Mutating a minibinder against a Bacteroidota four helix bundle protein

The target, a four helix bundle protein from Bacteroidota (possibly one domain of it): MATIKQFEDLEIWKLARILCQDIFKIGNSSDLKTDYKLYNQINVSSGSIMDNIAEGFERNGNREFIQFLSIAKASCGETRSQLYRILDRKYITSETFETLKTATLVLSKKISAFINYLSKSDMKGSKYKSRQP

The starting minibinder: DDDDDDDLYLDEETFERFVELMEEYIENNDDPEDRDMYEVILDIMMFQGGRQGGDITKDDIEMLAEIARESGYDPDVFLAIVEEARREQ

Predicted starting complex, target first:
Amino acid sequence: MATIKQFEDLEIWKLARILCQDIFKIGNSSDLKTDYKLYNQINVSSGSIMDNIAEGFERNGNREFIQFLSIAKASCGETRSQLYRILDRKYITSETFETLKTATLVLSKKISAFINYLSKSDMKGSKYKSRQP
Amino acid sequence: DDDDDDDLYLDEETFERFVELMEEYIENNDDPEDRDMYEVILDIMMFQGGRQGGDITKDDIEMLAEIARESGYDPDVFLAIVEEARREQ
């Protein structure tokens, strides 16, 4: 089946999951894990990306999905801001920082395109177009 | 049965072929920003198809083409892949 029927099939969710795994890995491979407050903050913000995509999907409405995707996009920015603090405290290399920063930017752009689509679709659907079997 | 083929642009079988062609294009695309754009177009189409029973409307195609233009991309490759899938039926 070439269609998405569960949030696990969404590329934006899969990318968020990979980002969360990468954040977990930098905690295990550096002193970041001992900086409990910062490490907890970035795990919460990156997890929020993943979880809000999932929750928006499960609510089955364009407006609701837009709301949760907007939160997920904001969490991408929060995660990116925290990566700068992680870099400044020397927990990761510049190379690792650029890779993770790029991942948050790519994900944010894809979420934005999704929000844009849902917004356009909602505007066209204001006349209750539907198919009945 | 009332037939509104102009609203339905890709049926389930044609949409499956479209996905295959898009995945091939993405795999062979060396431009990471262009690849990212087509990946999200595919993600959105697969999402919309999932809630429409595998069917994609002309409005869906037009909205995605508009999103590509607004993002600074030429939608012609996307549109050509849609038409190739339709011709192969």

The site took in the target's N-terminal stretch, a patch around Phe57 and Phe65, and the helical face from Val106 to Lys124. The binder met it mainly with helices 3 and 4. All structures and binding outcomes here came from computation, and none was measured.

1. The first candidate combined Met46 to Tyr and Glu70 to Gln, and modeled binding was severely impaired. Met46 had lain against target Ala2 and Ile4, sharing a backbone hydrogen bond with Ile4, while Glu70 had formed a salt bridge with target Lys120. No reliable complex emerged, so either added bulk or lost charge could have been responsible.

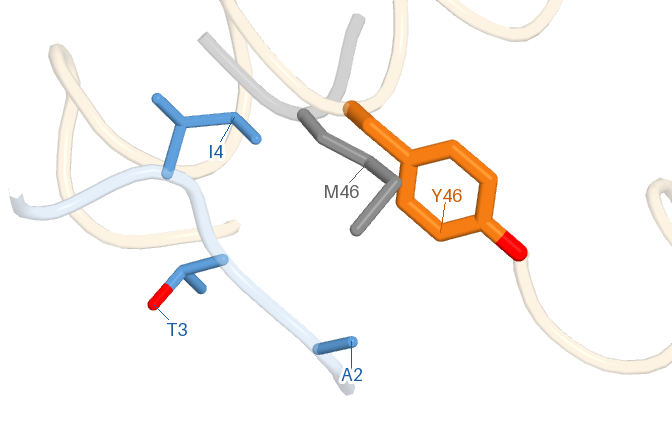
Met46 to Tyr near target Ala2, Thr3 and Ile4, with the old side chain gray, the new one orange and target residues blue. Throughout, dashed lines are the polar contacts of just the one model drawn; the text follows the consensus of the predictions, so the two can differ.

2. With Asp36 to Asn and Val40 to Ala in place, predicted binding rose, making this the running best. Asn36 stayed against target Val106 and Lys110 but gave up the salt bridge. Ala40 kept target Lys110 and lost Ala113. Losing contacts does not readily explain a gain.

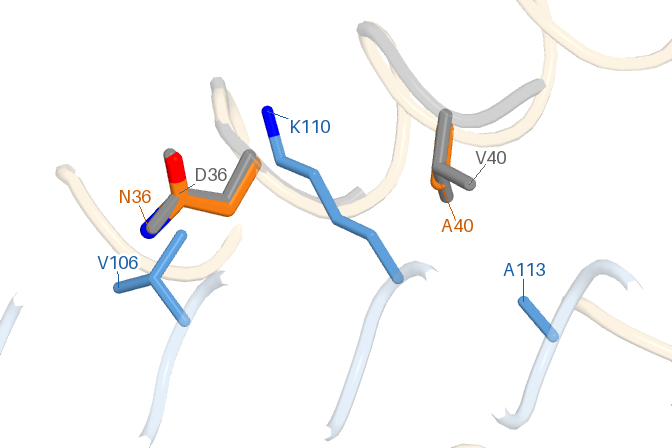
Asp36 to Asn and Val40 to Ala near target Val106, Lys110 and Ala113.

3. The modeled interaction between the target and the variant with Ile44 to Met, Phe47 to Leu, Asp60 to His and Ile67 to Met suffered badly. No dependable pose resulted. Ile44 and Phe47 had covered a largely aromatic target patch around Phe114, while Asp60 and Ile67 had engaged target Tyr117. Several nonpolar fits and a hydrogen bond were put at risk together.

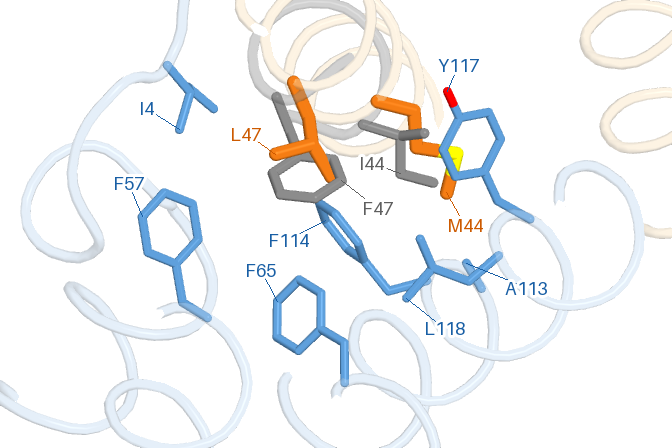
Phe47 to Leu and Ile44 to Met near target Phe57, Phe65, Phe114 and Tyr117.

4. For the binder carrying Glu16 to Arg, Ile44 to Val, Leu64 to Trp and Glu70 to Lys, predicted association was strongly disfavored relative to the running best. The binder could not be placed with confidence. Plausibly, Lys70 repelled target Lys120, formerly a salt bridge partner, or Trp64 crowded target Tyr117.

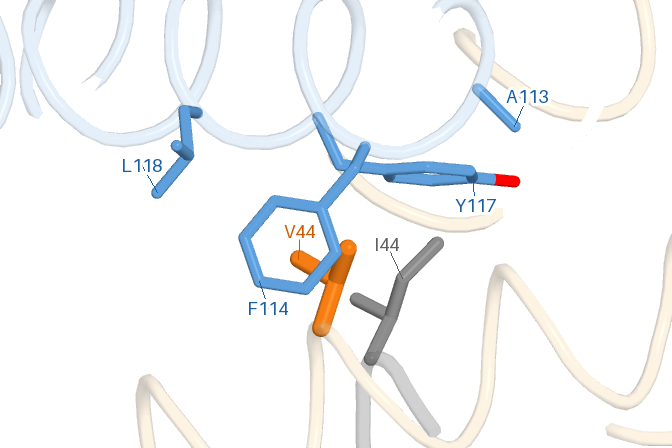
Ile44 to Val near target Ala113, Phe114 and Tyr117.

5. Modeled next were Glu39 to Arg, Ile44 to Val and Asp59 to Glu, which appeared to impair binding greatly. Salt bridges from position 39 to target Lys110 and from position 59 to target Lys124 disappeared. Val44 kept isoleucine's partners, though its smaller side chain may have fitted them more loosely.

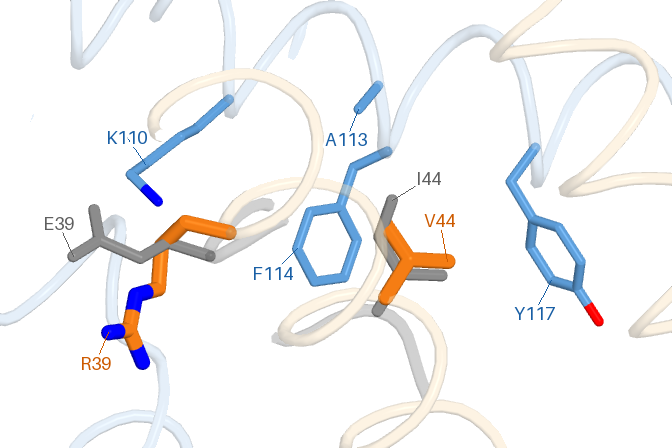
Ile44 to Val and Glu39 to Arg near target Lys110, Phe114 and Tyr117.

6. With Met63 to Ile, Ile67 to Val and Glu70 to Asp, computed binding rose, and this became the running best. Ile63 retained target Tyr117, Lys120, Ser121 and Lys124, and Val67 additionally reached target Ala113. Asp70 preserved the hydrogen bond to target Asn116 and the Lys120 salt bridge, though binder Glu66 lost its own bridge. Compact side chains perhaps seated helix 4 more snugly.

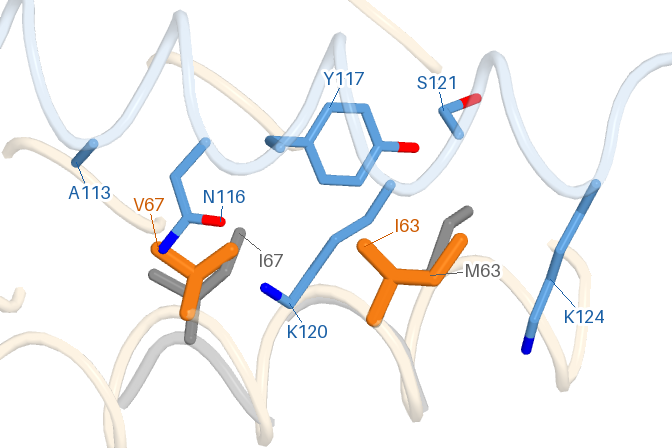
Met63 to Ile and Ile67 to Val near target Ala113, Tyr117 and Lys120.

7. The predicted interaction with the Asp7 to Glu and Asn36 to Asp variant was essentially unaffected, so the running best stood. Position 7 had no lasting target contact either way. Asp36 touched target Val106 and Lys110 without regaining its salt bridge, suggesting that charge mattered little there.

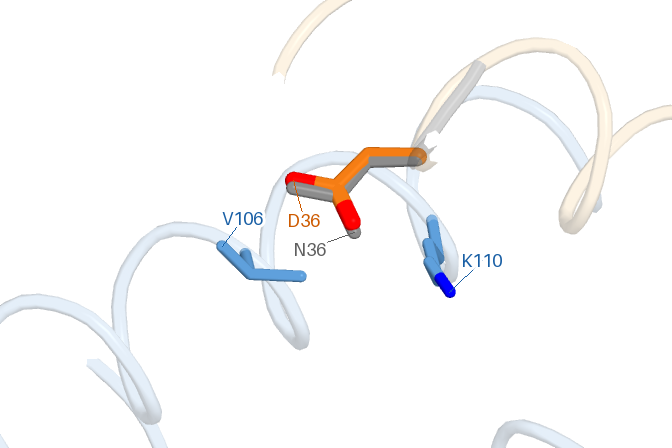
Asn36 to Asp near target Val106 and Lys110.

8. For the binder carrying Glu39 to Asp, Ile44 to Phe, Phe47 to Tyr and Ile63 to Met, association was computed to be heavily disfavored. No trustworthy arrangement was found. Phe44 may have overfilled the space beside target Ala113, or Tyr47 may have buried a hydroxyl among the target's phenylalanines.

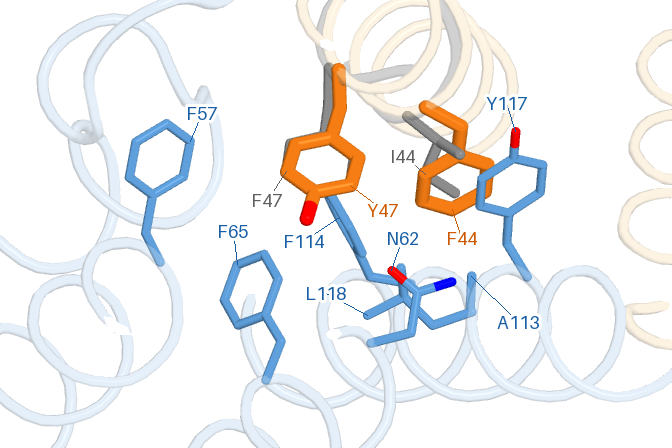
Phe47 to Tyr and Ile44 to Phe near target Phe57, Phe65, Ala113 and Phe114.

9. Asp43 to Phe, Met46 to Leu and Gln48 to Val were modeled together and appeared to leave binding about unchanged, so they were not kept. Phe43 lost aspartate's hydrogen bonds to the backbone of target Glu11 and Ile12, but reached target Met1. Leu46 preserved the backbone bond to target Ile4, and Val48 still met target Tyr117. New nonpolar contacts possibly offset the polar losses.

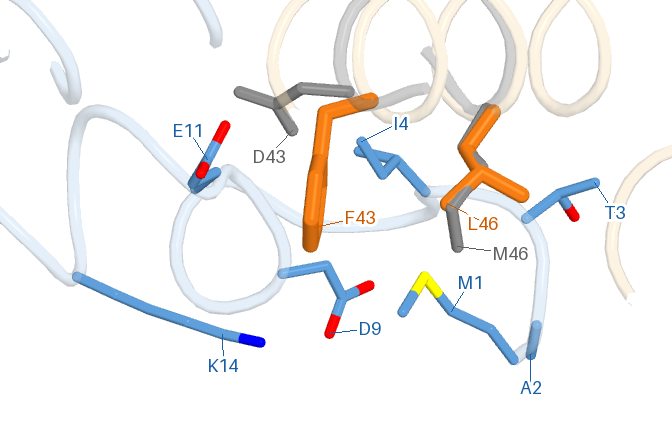
Asp43 to Phe and Met46 to Leu near target Met1, Ile4 and Glu11.

10. With Val19 to Leu, Asn36 to Thr and Met46 to Phe, predicted binding fell. Leu19 lost a faint contact with target Ala2, while Thr36 added target Lys109. Phe46 remained beside target Ala2 and Ile4 but lacked the backbone hydrogen bond, perhaps because its ring pushed the chains apart.

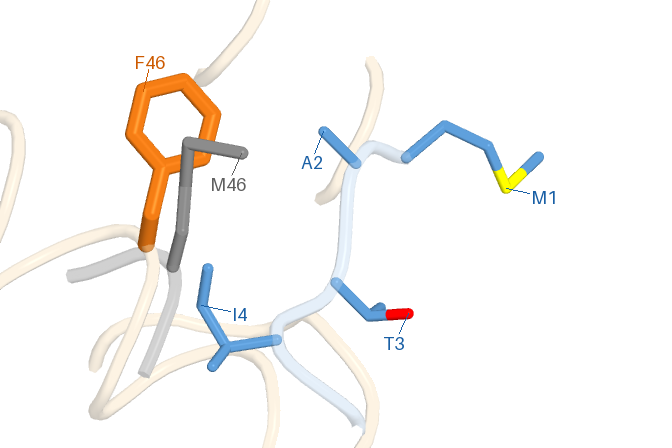
Met46 to Phe near target Ala2, Thr3 and Ile4.

11. The computed interaction with the Arg51 to Leu, Glu62 to Leu and Glu66 to Gln variant was about the same, and the running best stayed. Neither leucine held a target contact, and Gln66 remained against target Lys120. Arg51's hydrogen bond to target Asn62 therefore looked dispensable, although new polar contacts elsewhere may have compensated.

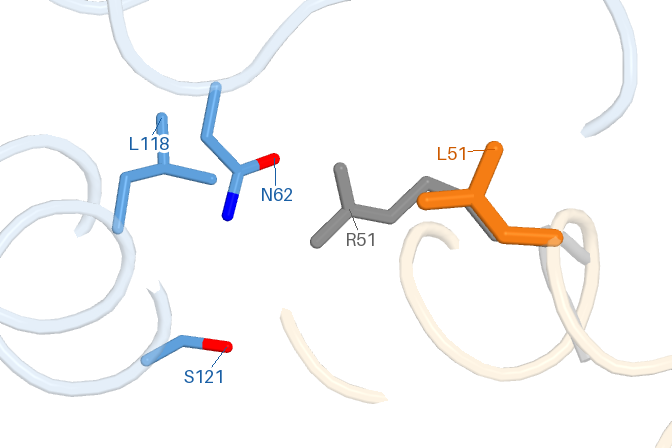
Arg51 to Leu near target Asn62, Leu118 and Ser121.

12. For the binder carrying Phe15 to Trp and Ile63 to Val, predicted association was disfavored. Trp15 exchanged target Thr3 for Met1 and Ala2, hydrogen bonding to the Ala2 backbone. Val63 no longer reached target Ser121, hinting that it was too short, though the tryptophan could also have been at fault.

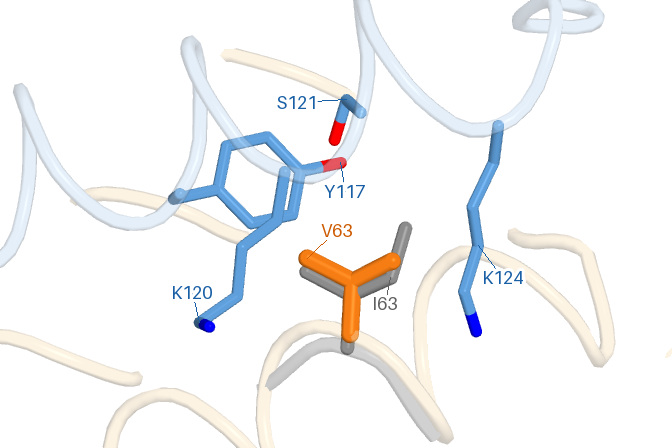
Ile63 to Val near target Tyr117, Lys120, Ser121 and Lys124.

13. The next model combined Met46 to Val and Phe47 to Trp, which appeared to weaken binding sharply. Val46 lost the backbone bond to target Ile4. Trp47 gained target Ile4, Tyr117 and Leu118 but left Phe57, suggesting that the larger ring spread across the patch instead of settling into it.

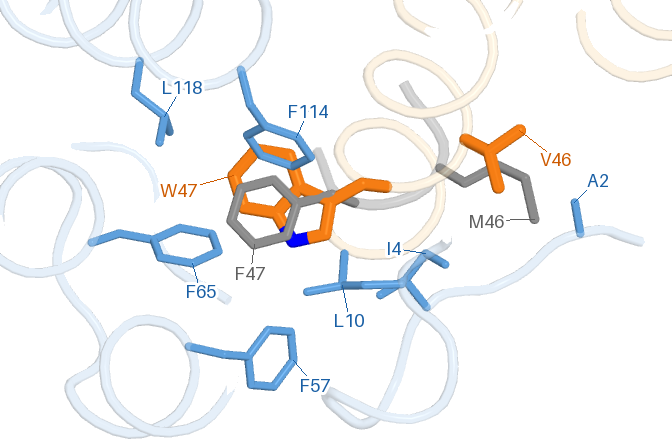
Phe47 to Trp and Met46 to Val near target Ile4, Phe57, Phe65 and Phe114.

14. With Gly49 to Ser and Glu62 to Trp, modeled binding stayed level, and neither was carried forward. Ser49 only grazed target Ala2 and Thr3, and Trp62 lost glutamate's glancing contact with target Lys124. Both positions seemed peripheral.

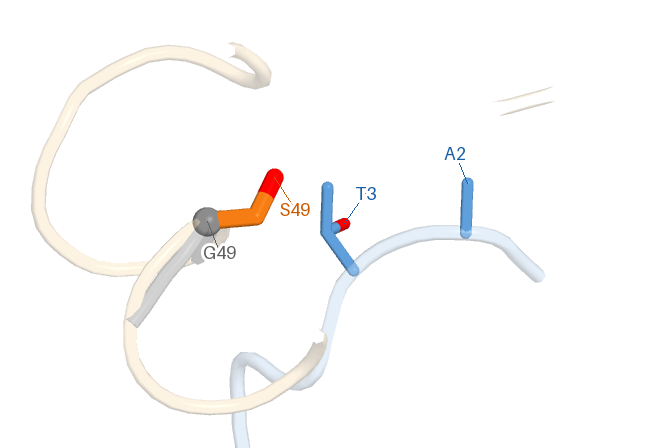
Gly49 to Ser near target Ala2 and Thr3.

15. The predicted interaction with the variant carrying Phe15 to Leu, Glu33 to Asp, Ala40 to Ser and Asp43 to Asn benefited, giving a new running best. Leu15 shifted from target Thr3 to Ala2, Asp33 made no stable contact, and Ser40 brushed target Glu11, Lys110 and Ala113. Asn43 had fewer partners than aspartate, but kept the hydrogen bond to the target's Glu11 backbone without placing a negative charge beside that acid. This may have helped, as may a new backbone hydrogen bond from binder Asn36 to target Lys110.

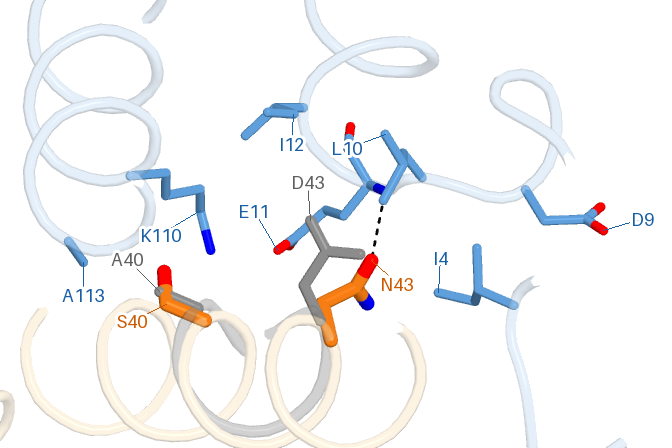
Asp43 to Asn and Ala40 to Ser near target Glu11, Lys110 and Ala113.

16. For the binder carrying Ile63 to Glu, Leu64 to Val and Val67 to Asn, modeled association was disfavored. Glu63 lost target Lys120, Val64 kept target Tyr117, and Asn67 traded contact with target Asn116 for a hydrogen bond to the Ala113 backbone. Binder Asp60 and Asp70 lost their hydrogen bonds. Polar groups probably made poorer neighbors for the target's Tyr117 ring.

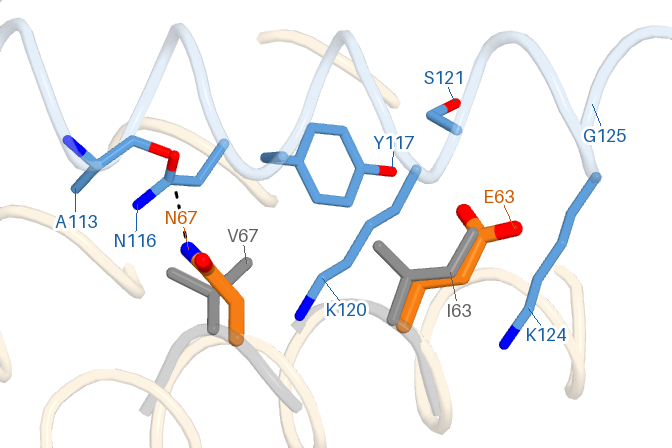
Ile63 to Glu and Val67 to Asn near target Ala113, Tyr117 and Lys120.

The best design overall was candidate 15, which also inherited the changes from candidates 2 and 6. It had a confidently modeled interface and far better predicted binding than the start.

Its sequence: DDDDDDDLYLDEETLERFVELMEEYIENNDDPDDRNMYESILNIMMFQGGRQGGDITKDDIEILAEVARDSGYDPDVFLAIVEEARREQ

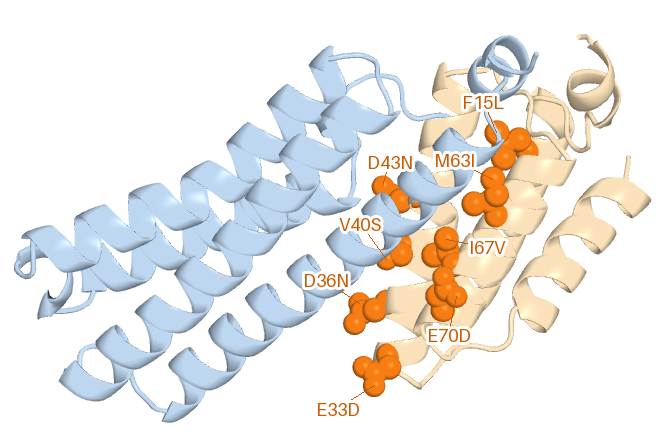
The final complex, with the target pale blue, the binder pale orange and side chains differing from the start as orange spheres.

Since mutations always came in groups, lessons about single positions remain inferences. The predictions favored a nonpolar center, with binder Phe47 among target Leu10, Phe57, Phe65, Phe114 and Leu118, and binder Ile44 against target Ala113, Phe114 and Tyr117. Every candidate that altered either fared far worse. They also favored Met or Leu at binder position 46, which preserved the backbone bond to target Ile4, and aliphatic Ile63, Leu64 and Val67 around target Tyr117.

At the rim, the predictions favored acids at binder positions 39 and 70, facing target Lys110 and Lys120, a small residue at 40, and neutral Asn43 beside target Glu11. Binder positions 49, 51 and 62 looked tolerant. They argued against aromatics or valine at 46, larger rings at 47, polar groups at 63 and 67, and positive charges facing the target's lysines.